Student: The target is an SCP2 domain-containing protein from Actinomycetota.

Target sequence: MPYFEDIDVFYDLLVGVFDELMQDPAIRQKALDSSLLVQFVYREPEGEYWIDCRGDEVKVYPGGPPEEMTPDAVMTMELDTAHAFWCGQLNLLGALSSGEIEAEGSMPRLLKMLPVIKPAYAVYIKLLGEKGLEDLIIEEEED

Starting binder: QLSEDEVDEKVVKAADELADNEELNNIKDPKAWQIFIQVAIESVKAGLTAKQLVKTYEKRLRAAQ

Structure prediction before any mutation:
């Protein structure tokens, strides 16, 4: 069975992750400096999530933006793959190399965000625990 | 041998050096994106420059078309 039968649960987790990350001024500023509009496209279940760093605040659009927009980069993956990524169990470059995550758009700008994302893993795992979803946590068994 | 984190850091550094490359700023084909990442990982492990990386990518992309 997929990790999430209801994608709205996954959306709520990501909203919480970014709400917490943006409380750190250094992380917030690095995201805003990117000026990126990124679209994540999910399969099984189908859905999308956008992160908009183009203004004076970071905005997120679970399920899609309120108006038609053209993203700077698009990343496409199974929802279970996205879950493994946010649990810190999936190396992004490895997934892009294998095709488990597909991407299009601005490669240099997207890749520069990779170091900014690492703090999110601990937040995502913390939120899983807080929401009673600890059975979904994926962890390494080795040191 | 480079750890995953070391490979990631070197690929990110190479991407930053290539930020002015207009073709890389809008890769519309996910297969081309995949090829670039495969070449980037191989190239940083081999100690190649960002210029050498791009030349290898262009050659491999043409061969795949």
């Amino acid at each position: 069975m997929p990790y999430f039968e209801d994608i709205d649960v996954f959306y709520d987790l990501l909203v919480g992750v970014f709400d917490e990350l943006m409380q750190d001024p250094a992380i917030r500023q690095k995201a805003l400096d990117s000026s990126l509009l990124v679209q994540f496209v999910y399969r099984e279940p189908e859905g999308e999530y956008w992160i908009d760093c183009r203004g004076d605040e970071v905005k997120v659009y679970p399920g899609g933006p309120p108006e038609e927009m053209t993203p700077d980069a698009v990343m496409t993956m199974e929802l279970d793959t996205a879950h493994a990524f946010w649990c810190g169990q999936l190396n992004l470059l490895g997934a892009l190399s294998s095709g488990e995550i597909e991407a299009e758009g601005s490669m240099p700008r997207l890749l520069k965000m990779l170091p900014v994302i690492k703090p999110a893993y601990a937040v995502y795992i913390k939120l899983l625990g807080e929401k009673g979803l600890e059975d979904l946590i994926i962890e390494e068994e080795e040191d | 041998q480079l750890s995953e984190d070391e490979v990631d850091e070197k690929v990110v550094k190479a991407a930053d050096e290539l930020a002015d490359n207009e073709e890389l700023n809008n890769i519309k084909d996910p297969k081309a994106w995949q090829i670039f990442i495969q070449v980037a990982i191989e190239s940083v492990k081999a100690g190649l420059t960002a210029k050498q990386l791009v030349k290898t990518y262009e050659k491999r992309l043409r061969a795949a078309q």

All structures and binding effects here are computed predictions, not experimental measurements.

What does I37V+K55A do to the starting binder?

Tutor: Predicted affinity rises. Ile37, on the binder's second helix, lies against the target's Leu93, Leu96, Ser97 and Leu111, and the smaller valine keeps all but Leu111. Position 55, on the third helix, has no lasting target contact as lysine or alanine. The contacts don't explain the gain, and neither swap can be credited alone. Both enter the parent sequence, the best so far, on which the next design is built.

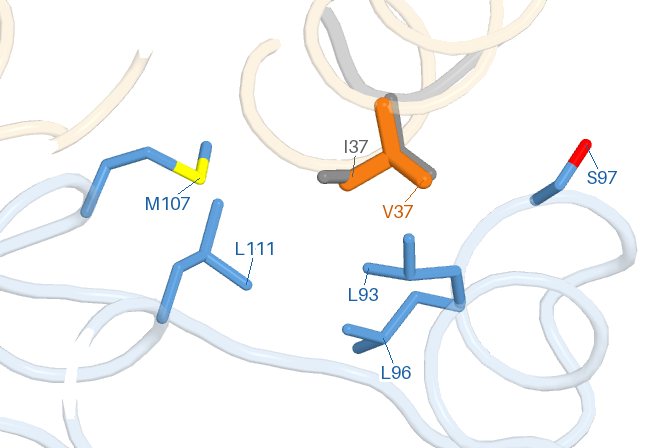
I37V, with the old side chain gray, the new one orange, and target Leu93, Leu96, Ser97, Met107 and Leu111 blue. Here and below, any dashes link polar atoms that lie close in one sampled model; some don't hold up in repeat predictions, and the text doesn't count them.

Student: How does D29S+Q34Y compare with that parent sequence?

Tutor: The modelled interaction gets much weaker. The binder's Gln34, on the second helix, hydrogen-bonds to the backbone of target Ser97. Tyrosine still touches that serine but loses the bond. Binder loop residue 29 only grazes target Ala103 before and after, so the lost bond is the likelier cause, though the swaps come together.

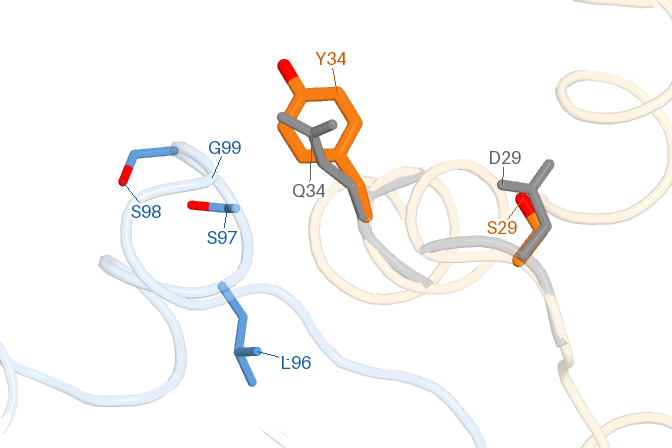
Q34Y and D29S, shown with target Leu96, Ser97, Ser98 and Gly99.

Student: What about V11L+I41H?

Tutor: Predicted affinity falls. The binder's Val11, on the first helix, and Ile41, on the second, both rest against target Leu93. Leu11 keeps that contact and adds target Leu114, but His41 has no stable partner, and binder Asp8 loses its bonds to target Asn91 and Lys118. A polar histidine may cover Leu93 poorly, or the larger leucine may shift the first helix.

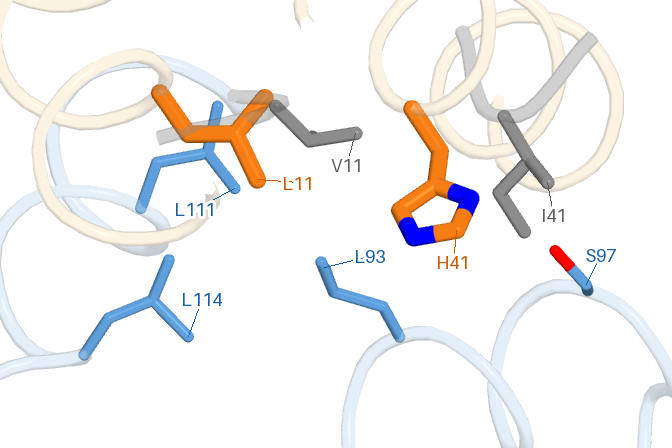
V11L and I41H with target Leu93, Ser97, Leu111 and Leu114.

Student: And V54L on its own?

Tutor: This swap is predicted to be helpful, and it joins the parent sequence. Neither valine nor leucine at this third-helix position holds a target contact. Elsewhere, the binder's Asp8, Val12 and Ala15 gain contacts with target Leu93, Leu111 and Met107, respectively, while some others disappear. The effect is presumably indirect, with leucine perhaps adjusting how the binder's helices sit together.

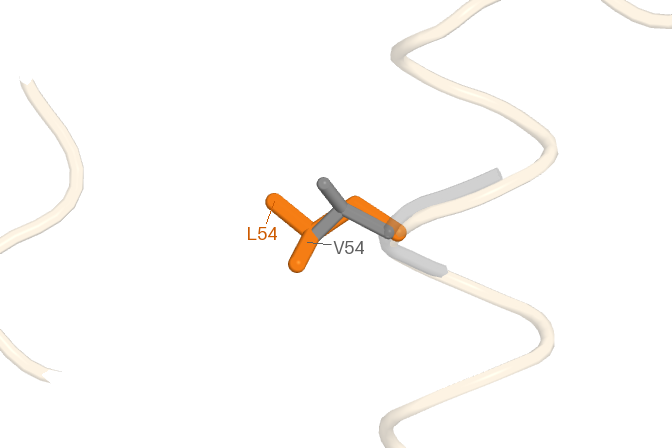
V54L, with no target residue near enough to be drawn.

Student: What happens with Q34I?

Tutor: Predicted affinity decreases sharply. Isoleucine touches target Ser97 and Gly99, but its hydrocarbon side chain cannot make glutamine's hydrogen bond to the Ser97 backbone. Binder Trp33 also loses its bond to the backbone of target Gly105. Tyrosine and isoleucine both preserve contact while giving up the Ser97 bond, which suggests that glutamine's amide is what matters here.

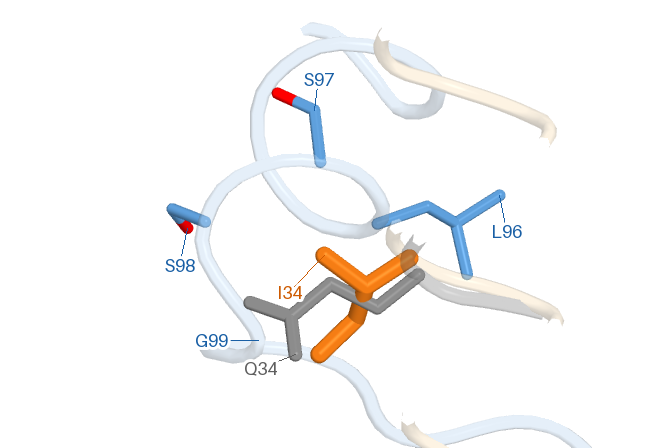
Q34I beside target Leu96, Ser97, Ser98 and Gly99.

Student: How does the L18A+Q38M design fare?

Tutor: The modelled interaction gets weaker. Binder Gln38, a helical turn beyond Gln34, also hydrogen-bonds to the target's Ser97 backbone, and methionine keeps the contact without the bond. On the first helix, Ala18 gives up leucine's faint touch on target Pro108. The missing bond is a plausible cause, although shrinking Leu18 could also loosen the binder's own fold.

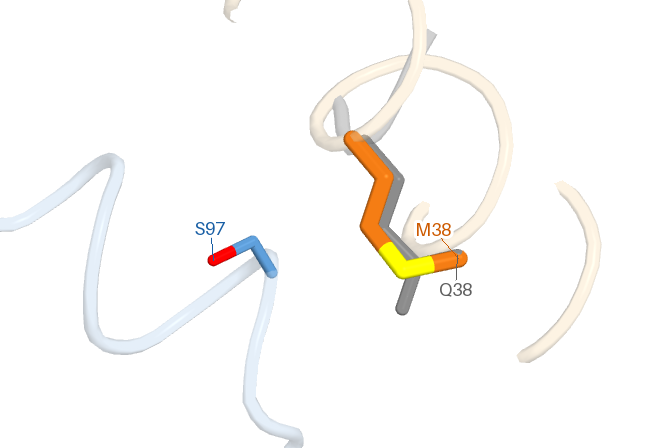
Q38M next to target Ser97.

Student: What does E4Q do?

Tutor: Predicted affinity stays about level. Glu4, early in the binder's first helix, lies against target Asn91. Glutamine keeps that contact and adds a hydrogen bond to it. Such a bond may be worth little where water can compete for the same groups. The parent sequence keeps Glu4.

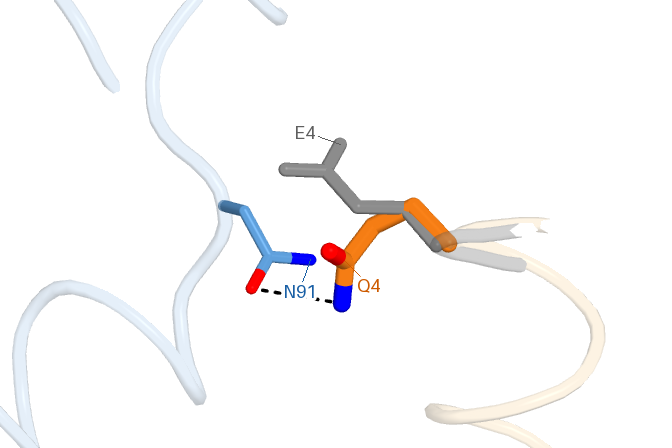
E4Q next to target Asn91.

Student: And P30D?

Tutor: That swap is predicted to be harmful. Pro30, at the start of the binder's second helix, touches Glu104 on a target strand. Aspartate instead sits against target Glu102, bringing negative charges together. Repulsion is the likely cost, and losing proline's rigidity may add to it.

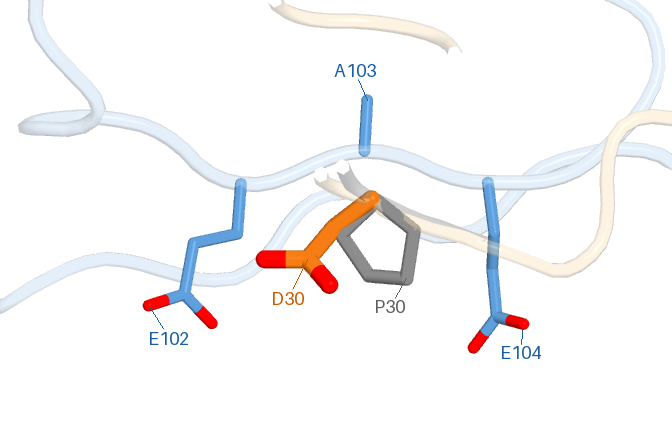
P30D with target Glu102, Ala103 and Glu104.

Student: What comes of V37N?

Tutor: The modelled interaction is essentially unchanged. Like valine, the binder's asparagine touches target Leu96 and Ser97, but it trades nonpolar contact with Leu93 for a hydrogen bond to that residue's backbone. The bond may offset the cost of putting a polar group among leucines. Val37 stays in the parent sequence.

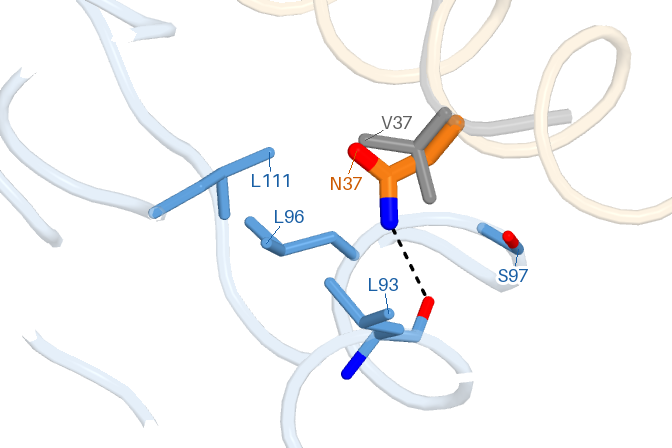
V37N among target Leu93, Leu96, Ser97 and Leu111.

Student: How about W33A+F36Y?

Tutor: Predicted affinity increases, and both second-helix swaps are carried forward. The binder's Trp33 spans target Ala103, Glu104, Met107, Leu110 and Leu111 and bonds to the Gly105 backbone, whereas alanine reaches only Ala103 and Met107. Binder residue 36 moves from target Met107 to Leu111 on becoming tyrosine. Meanwhile, the binder's loop residues Asn25 and Ile27 gain contacts with target Ser106 and Met107, respectively. The loop may settle more comfortably, but this design cannot show which swap is responsible.

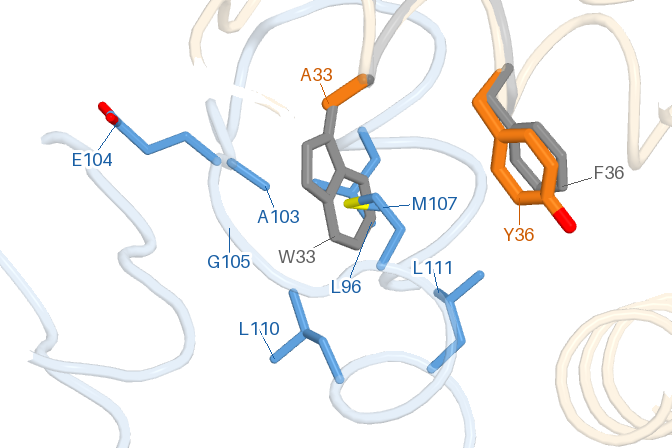
W33A and F36Y with target residues including Ala103, Gly105, Met107 and Leu111.

Student: What does A19E+A33F do from there?

Tutor: Predicted affinity hardly moves. Binder Ala19, in the loop, only brushes target Pro108, while glutamate forms a salt bridge with target Lys112. Phe33 adds target Glu104 and Leu110 to alanine's contacts, and binder Tyr36 shifts from Leu111 to Met107. The gains may be offset by contacts lost nearby, such as that of binder Ala15 with Pro108. Neither swap is kept.

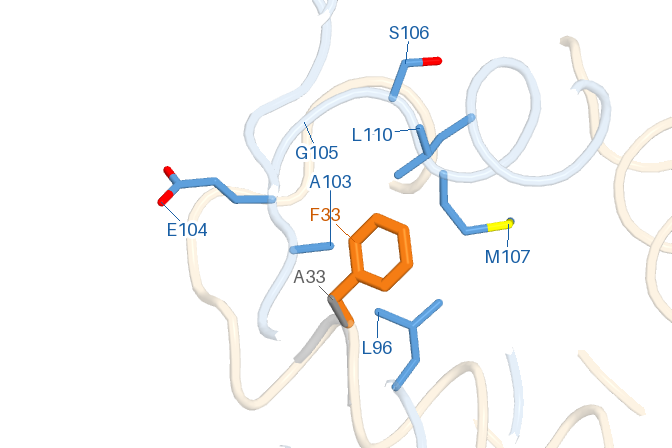
A33F with target residues including Ala103, Glu104, Met107 and Leu110.

Student: What is the effect of E4S?

Tutor: It is predicted to be harmless, with no gain to carry forward. Serine replaces glutamate's contact against target Asn91 with a hydrogen bond. Since glutamate, glutamine and serine perform alike, binder position 4 seems to need neither a charge nor a long side chain.

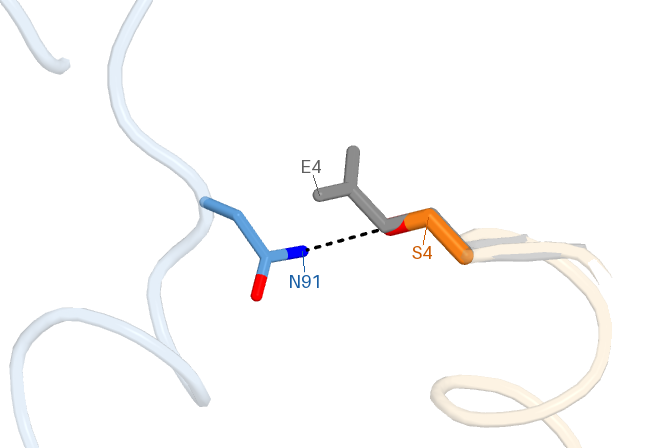
E4S beside target Asn91.

Student: And A19E by itself?

Tutor: The modelled interaction is about as strong as before, so Ala19 stays. Glutamate again forms a salt bridge with target Lys112, while the binder's Ala15 and Asn25 lose touch with target Leu111 and Pro108, respectively. Lys112 already pairs with binder Asp16, so another acidic partner may add little. This also suggests that A33F is close to neutral in the earlier pair.

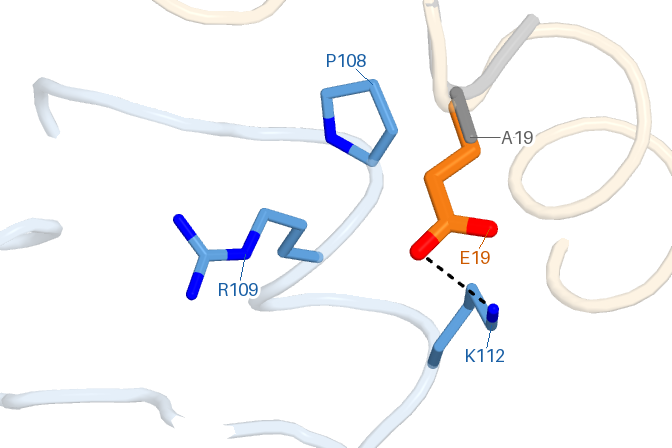
A19E with target Pro108, Arg109 and Lys112.

Student: How does E4L+V12L turn out?

Tutor: Predicted affinity decreases. On the binder's first helix, Leu4 loses the contact with target Asn91 that the polar side chains all make. Val12 sits against target Leu114 and Pro115, while Leu12 meets Lys112 and Pro115, and binder Asp16 loses its salt bridge to Lys112. The longer side chain may crowd that lysine, though either swap could contribute.

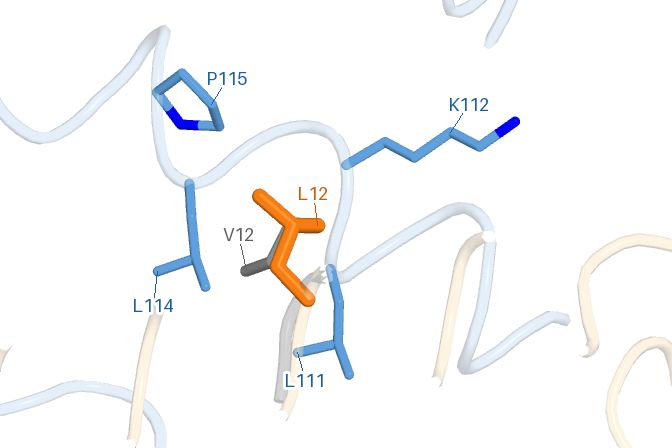
V12L with target Leu111, Lys112, Leu114 and Pro115.

Student: What about D16W+L24M?

Tutor: Predicted affinity falls steeply. Tryptophan at binder position 16 still touches target Lys112 but cannot form aspartate's salt bridge. In the binder's loop, Met24 behaves like leucine, keeping the main-chain hydrogen bond with target Met107 and the contact with Pro108. That points toward the lost charge pair or tryptophan's bulk, although neither swap is tried alone.

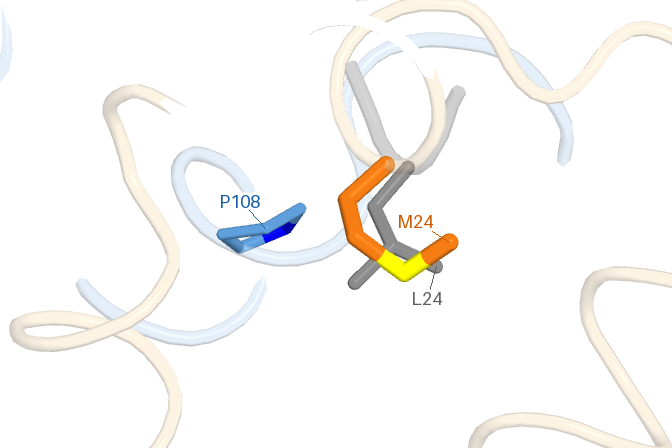
L24M beside target Pro108.

Student: What happens with A15N+N25T?

Tutor: The pair is predicted to be harmful. On the binder's first helix, Asn15 keeps alanine's contacts with target Pro108 and Leu111 and adds a bond to the Pro108 backbone. In the loop, Thr25 has only a main-chain bond with target Ser106, where asparagine bonds to Ser106 and rests against it and Pro108. Binder Asp16 also loses its salt bridge with target Lys112. A larger residue 15 may push the helix outward, or threonine may anchor the loop less well.

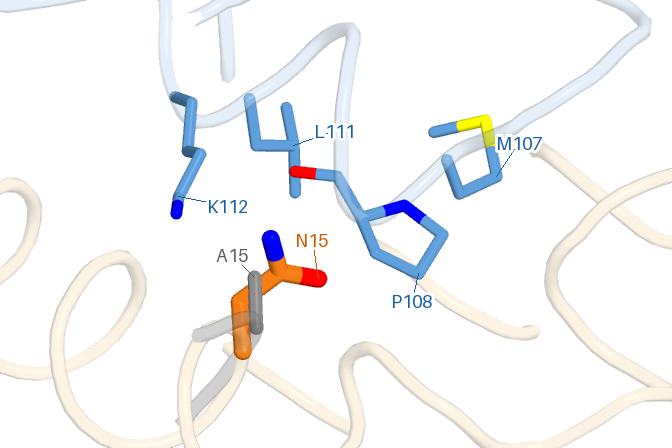
A15N with target Met107, Pro108, Leu111 and Lys112.

Student: Which design is best overall?

Tutor: The one carrying W33A+F36Y+I37V+V54L+K55A. Its modelled interaction is much stronger than the starting binder's, and its interface is predicted with confidence.

Final sequence: QLSEDEVDEKVVKAADELADNEELNNIKDPKAAQIYVQVAIESVKAGLTAKQLLATYEKRLRAAQ

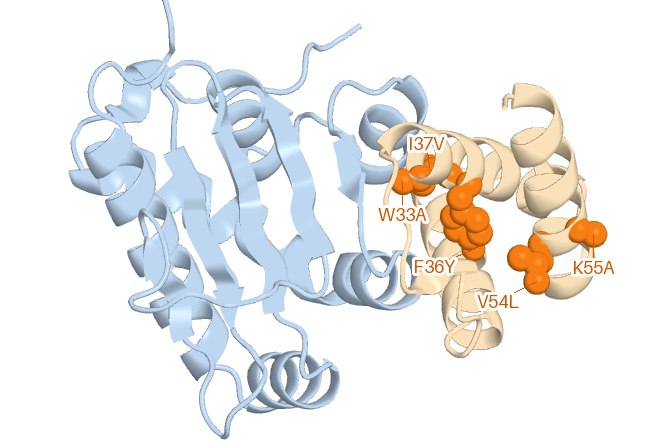
The whole final complex, with the target pale blue, the binder pale orange, and side chains that differ from the start as orange spheres.

Student: So what does this target want from a binder?

Tutor: The predictions favor a nonpolar contact surface edged by specific polar bonds. On the binder's second helix, they favor glutamine at 34, and probably at 38, to hydrogen-bond with the target backbone at Ser97. On the first helix, acidic side chains meet target lysines: Asp5 and Asp8 pair with Lys118, and Asp16 with Lys112. Every design that loses the Asp16 bridge has lower predicted affinity.

The binder's compact Val11, Val12 and Ala15, with Val37 and Ile41, cover the target's Leu93, Leu96, Leu111 and Leu114, although position 37 also accepts asparagine. Binder loop residues Leu24, Asn25 and Ile27 hydrogen-bond along target Gly105 to Met107. Ala33 with Tyr36 is favored as a pair, as is Leu54 away from the interface. Position 4 tolerates the polar residues tried, and an extra salt bridge from 19 brings no predicted gain.

The predictions argue against replacing the glutamine amides or putting a negative charge at 30, near target Glu102. Less certainly, because those swaps come in pairs, they also disfavor larger residues at 11, 12 and 15 and histidine at 41.